# Side-chain replacements in a minibinder against an ACB domain-containing protein

The target, an ACB domain-containing protein: MSTELEKKFNLAVKYVQEGMAKDQYANSNKELTDDDRLLFYAFFKQATEGDVKGSQPYAIQFVARAKWDAWNKVKGMSKEDAMQQYVDLLTQMAPEWYSYEGLNKYK

The starting design, a helical minibinder of 89 residues: QEEVRRAFRDWREINANEERVERILARMPEEVRRALRAMARARTVEELDRAVERVMREAREHMTDPEDLRLALIYARHSRELLLRRFRQ

The site draws mainly on two stretches of the target. One, from E31 to L38, includes the acidic residues D34 and D35. The other, from A59 to K67, presents nonpolar I60, F62 and V63 alongside polar Q61 and K67. The binder faces them with helices 1, 2 and 4.

All structures here are computed, and every verdict on binding comes from a predicted score for the interface, not from measurement. Each round modifies the incumbent, the best design so far, and is judged against it. Residues below belong to the binder unless marked as the target's.

## The amino terminus and helices 1 and 2

Round 1 makes the replacement Q1Y at the tip of the chain, where glutamine has no lasting contact with the target. Predicted affinity is essentially unchanged, and the starting design remains the incumbent. Tyrosine finds no steady partner either, which probably explains the indifference.

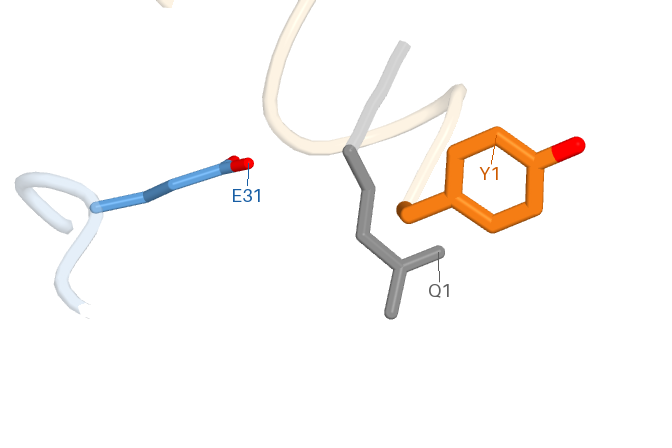
Q1Y with target E31, showing the old side chain in gray, the new one in orange and the target in blue. Dashes in these pictures mark polar contacts in a single prediction; the text counts only contacts that most of the models share.

Round 2 tries W11F+A40L. W11 lies against target R37, L38 and K67, while A40, on helix 2, meets target F62. The variant is far inferior by the score, and no reliable bound arrangement emerges. Phenylalanine may cover too little of the tryptophan's surface, or leucine may crowd the target's ring; the pair does not separate these possibilities.

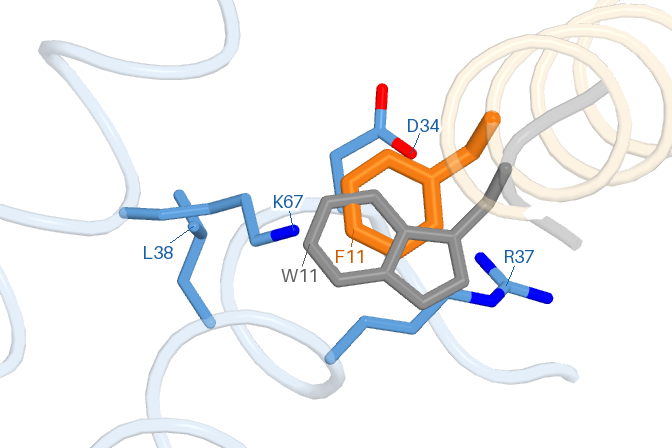
W11F with target D34, R37, L38 and K67.

## Helix 4 and the target's aspartates

In round 3, E81R reverses the charge of a residue that only grazes target D34. Predicted affinity rises, and E81R is carried forward. Arginine also does little more than graze the aspartate, so direct contact does not explain the gain. A plausible cause is electrostatic, with repulsion between carboxylates giving way to attraction.

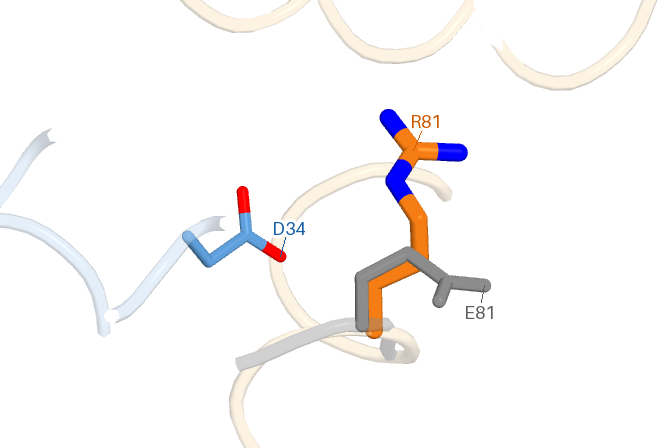
E81R beside target D34.

Round 4 applies R85K to an arginine that forms a salt bridge with target D35. The result is inferior by the score, so R85 stays. Lysine still makes the bridge, which suggests that charge is only part of the requirement. Arginine's flat guanidinium group may offer the carboxylate better hydrogen-bonding geometry.

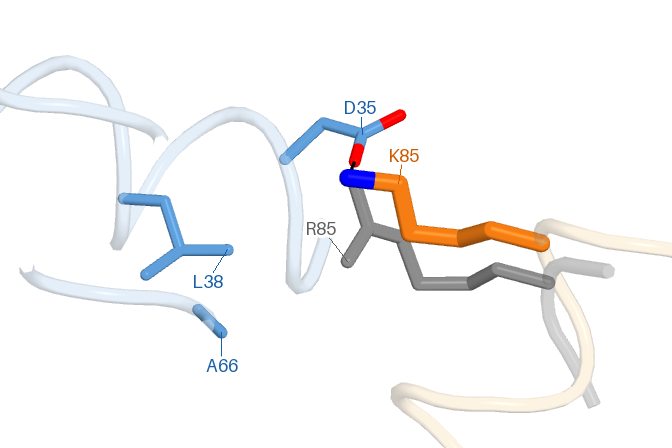
R85K with target D35, L38 and A66.

L82D, in round 5, replaces a leucine resting on target D34 and V63. Predicted affinity falls steeply, and the binder can no longer be placed on the target with confidence. Aspartate probably exacts a double cost, removing nonpolar surface from beside the valine and setting a negative charge next to another.

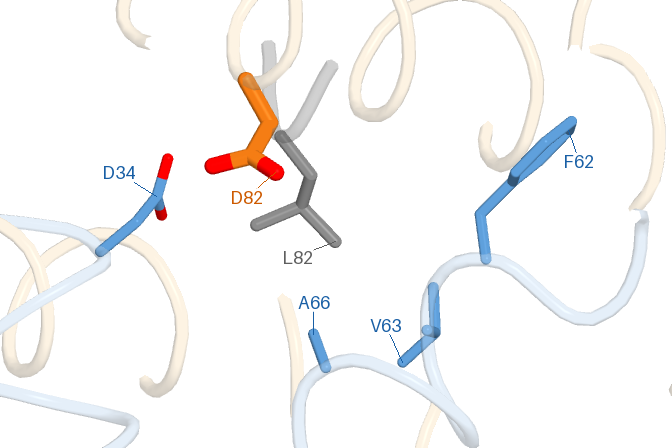
L82D laid onto the incumbent's pose, with target D34, F62, V63 and A66.

## Around target F62, V63 and K67

Round 6 combines N15W+E18Q on helix 1. Both original residues engage target K67, N15 through a hydrogen bond and E18 through a salt bridge. By the score, the pair is greatly inferior. Tryptophan leans on the lysine, while glutamine keeps no regular contact. The lysine's charged tip thus loses its polar partners, a likely penalty that cannot be divided between the replacements.

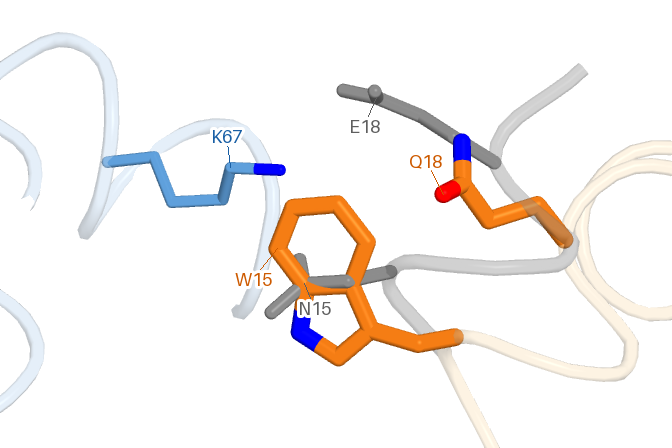
N15W+E18Q around target K67.

Round 7 introduces S79V where a small serine on helix 4 sits against target F62. A large fall in predicted affinity follows. Valine still touches the ring, but M39 no longer does, and R88 loses its salt bridge to target D35. The branched side chain seems too bulky for this space and may shift the surrounding interface.

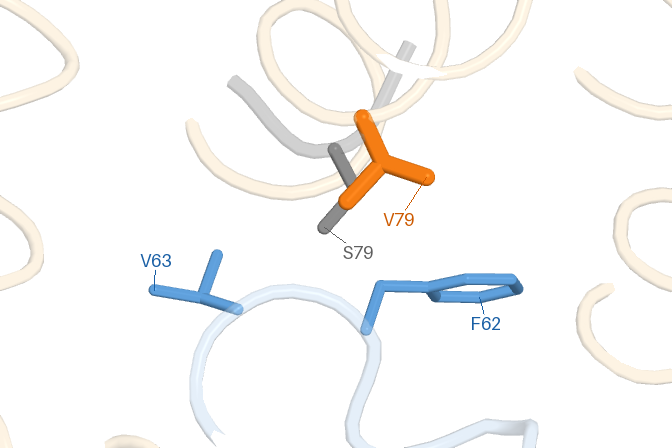
S79V with target F62 and V63.

In round 8 the replacement is Y75A. Tyrosine hydrogen-bonds to the backbone of target I60 and F62 and lays its ring against target F62 and V63. Predicted affinity falls. Alanine makes no persistent contact, and the bridge from R88 to target D35 also disappears. A methyl group presumably cannot stand in for either the ring or its hydroxyl.

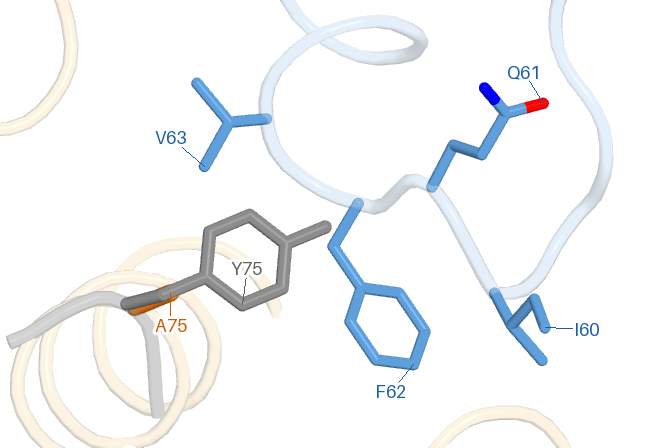
Y75A with target I60, Q61, F62 and V63.

Round 9 tests I14E+R33I. I14 rests on target V63, and R33, on helix 2, brushes target I60. This variant proves inferior by the score. I33 settles against target I60, and E18 and H78 reach target V63, but E14 only skims target R37. V4 also parts from target E31, and W11 from target L38. Losing the nonpolar side chain at 14 may outweigh the new packing, although neither replacement is tested alone.

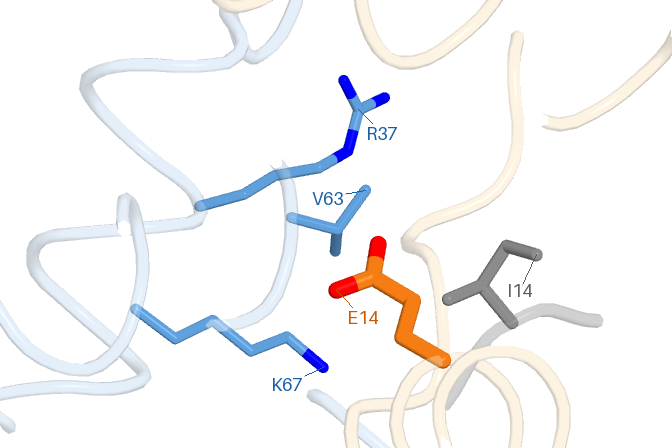
I14E with target R37, V63 and K67.

Round 10, I14Y+N15Y, alters the same contact with target V63 together with the hydrogen bond to target K67. Predicted affinity falls, leaving the E81R design as incumbent. Each tyrosine lies against its predecessor's partner, but the hydrogen bond is gone and W11 slips off target L38. Either the added bulk or the missing polar bond could be responsible.

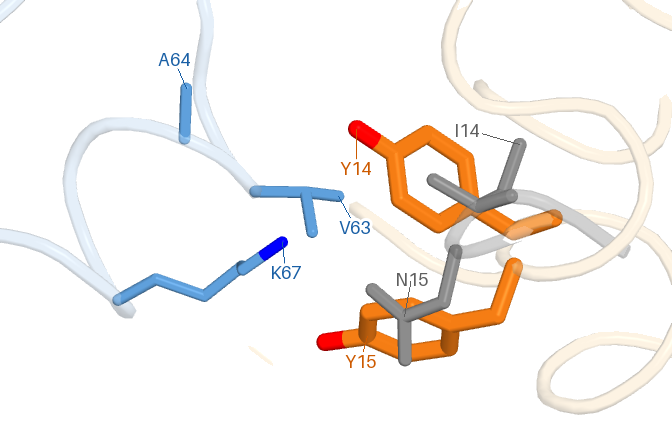
I14Y+N15Y with target V63, A64 and K67.

## The target's E31 loop and the charged contacts

Round 11 pairs V4Y+S79A, at positions touching target E31 and F62, respectively. The variant is superior by the score and becomes the incumbent. Y4 extends across target E31, L32 and T33, while A79 keeps the contact with target F62. Elsewhere, W11 gains a hydrogen bond to target D34, R81 packs against that aspartate, and H78 meets target V63. The ring may help seat helix 1, and alanine is small and favors helices, but the credit belongs to the pair.

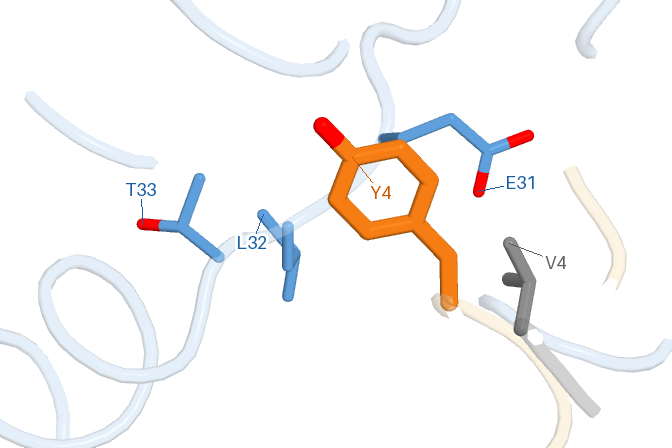
V4Y along target E31, L32 and T33.

Round 12 makes R81K. In the new incumbent, R81 both lies against target D34 and forms a salt bridge with it. Predicted affinity falls sharply. Lysine retains the bridge without the packing, W11 loses its hydrogen bond to target D34, and H78 leaves target V63. Arginine's broader head may support this whole cluster of contacts.

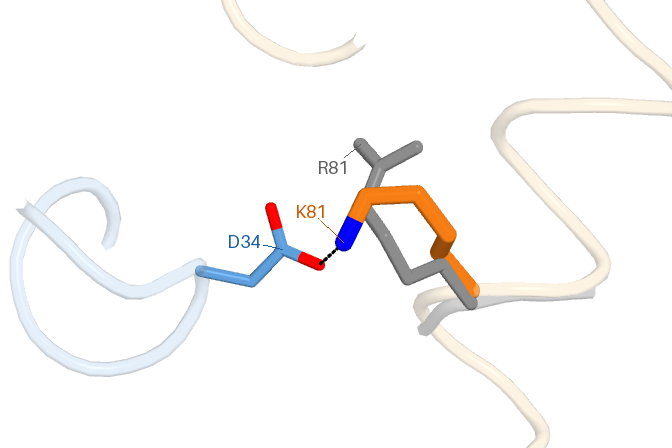
R81K beside target D34.

In round 13, N15L puts a similarly sized side chain in place of the asparagine bonded to target K67. The design is far inferior by the score, and leucine scarcely reaches the lysine. Y4 also loses target L32, F8 loses target R37, and H78 loses target V63. This single replacement suggests that the hydrogen bond matters, in agreement with the paired trials of tryptophan and tyrosine here.

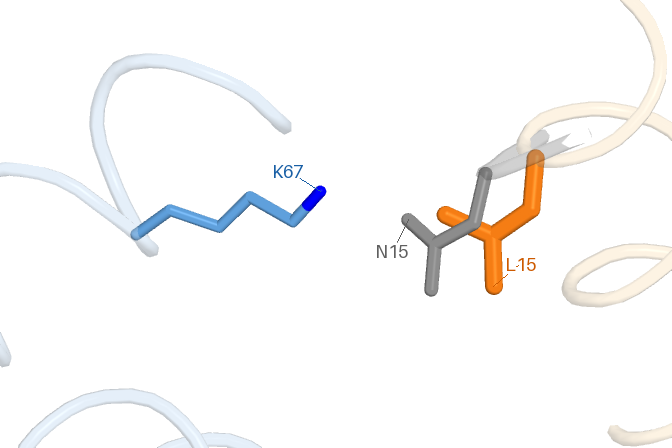
N15L beside target K67.

Round 14 returns to the salt bridge with target D35 through R85H. The fall in predicted affinity is large. Histidine touches the aspartate without bridging to it, and R81 no longer packs against target D34. Being shorter and mostly uncharged at neutral pH, histidine is probably a poor partner for this acidic patch.

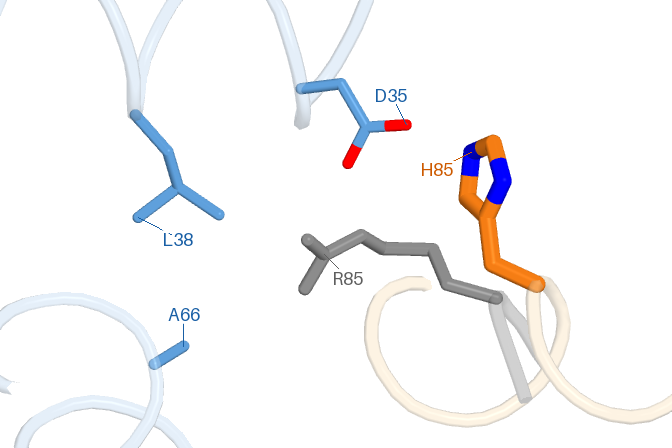
R85H with target D35, L38 and A66.

Round 15 joins E22H+R85K, changing a hydrogen-bond partner of target Q61 and the arginine paired with target D35. The score places the variant far below the incumbent. H22 has only glancing contact with the glutamine. K85 touches and bridges the aspartate, but R81 loses its packing against target D34. R85K was unfavorable alone on an earlier incumbent, so it likely contributes; the share due to E22H is uncertain.

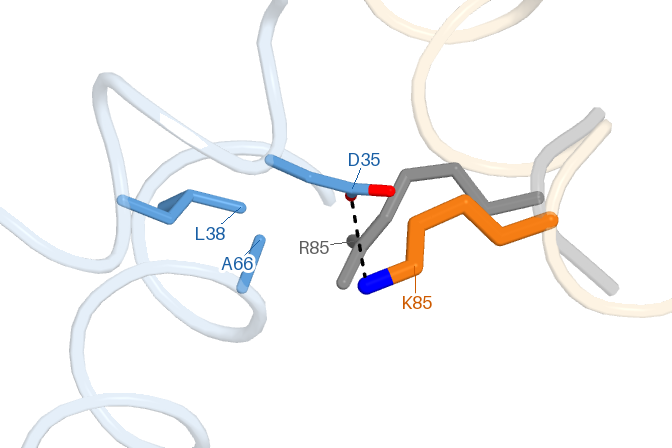
R85K, from the paired replacement, with target D35, L38 and A66.

Round 16 applies Y4N to the tyrosine spanning target E31, L32 and T33. Predicted affinity falls, and Y4 is retained. Asparagine makes only a hydrogen bond to target E31, and the contacts that W11, H78 and R81 gained in round 11 vanish. Because A79 is still present, those contacts appear to depend on the tyrosine.

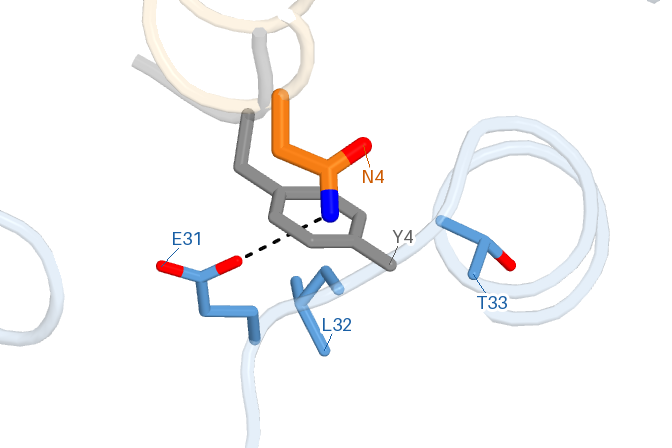
Y4N with target E31, L32 and T33.

## The whole interface

The best design overall is the incumbent from round 11, carrying V4Y+S79A+E81R. It is far superior to the start by the score, and its interface is predicted with confidence.

Its sequence: QEEYRRAFRDWREINANEERVERILARMPEEVRRALRAMARARTVEELDRAVERVMREAREHMTDPEDLRLALIYARHARRLLLRRFRQ

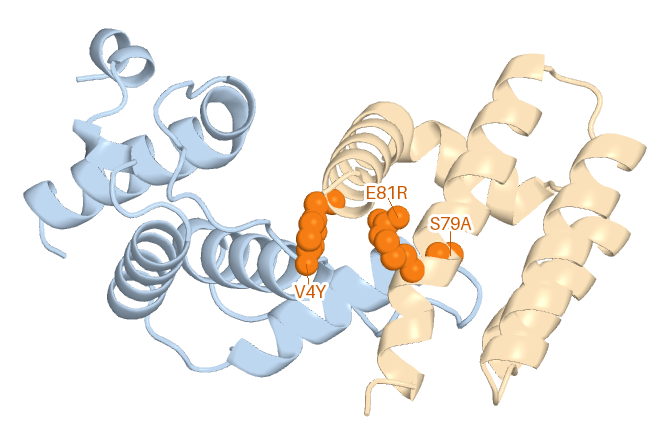
The final complex, with the target in pale blue, the binder in pale orange and the side chains of V4Y+S79A+E81R as orange spheres.

Along the target's acidic stretch, the predictions favor arginine at 81 and 85, facing target D34 and D35, with R88 adding a further salt bridge. They also favor a broad ring at 4 to cover the adjoining loop. F8 and W11 supply aromatic surface against target R37.

Around target F62 and V63, the predictions favor close, largely nonpolar packing: tyrosine at 75, leucine at 82 and a small residue at 79. I14 and A40 belong to this surface too, though the evidence for them comes only from paired replacements. The polar edge calls for a hydrogen-bond acceptor at 15 opposite target K67, and the best design keeps E18 beside that lysine and E22 beside target Q61.

The changes to avoid, by these predictions, are negative charge at 82, branching at 79, loss of the ring at 4 or 75, and nonpolar or aromatic residues at 15. Histidine is disfavored at 85, and so is lysine at either 81 or 85, even though it preserves the salt bridge.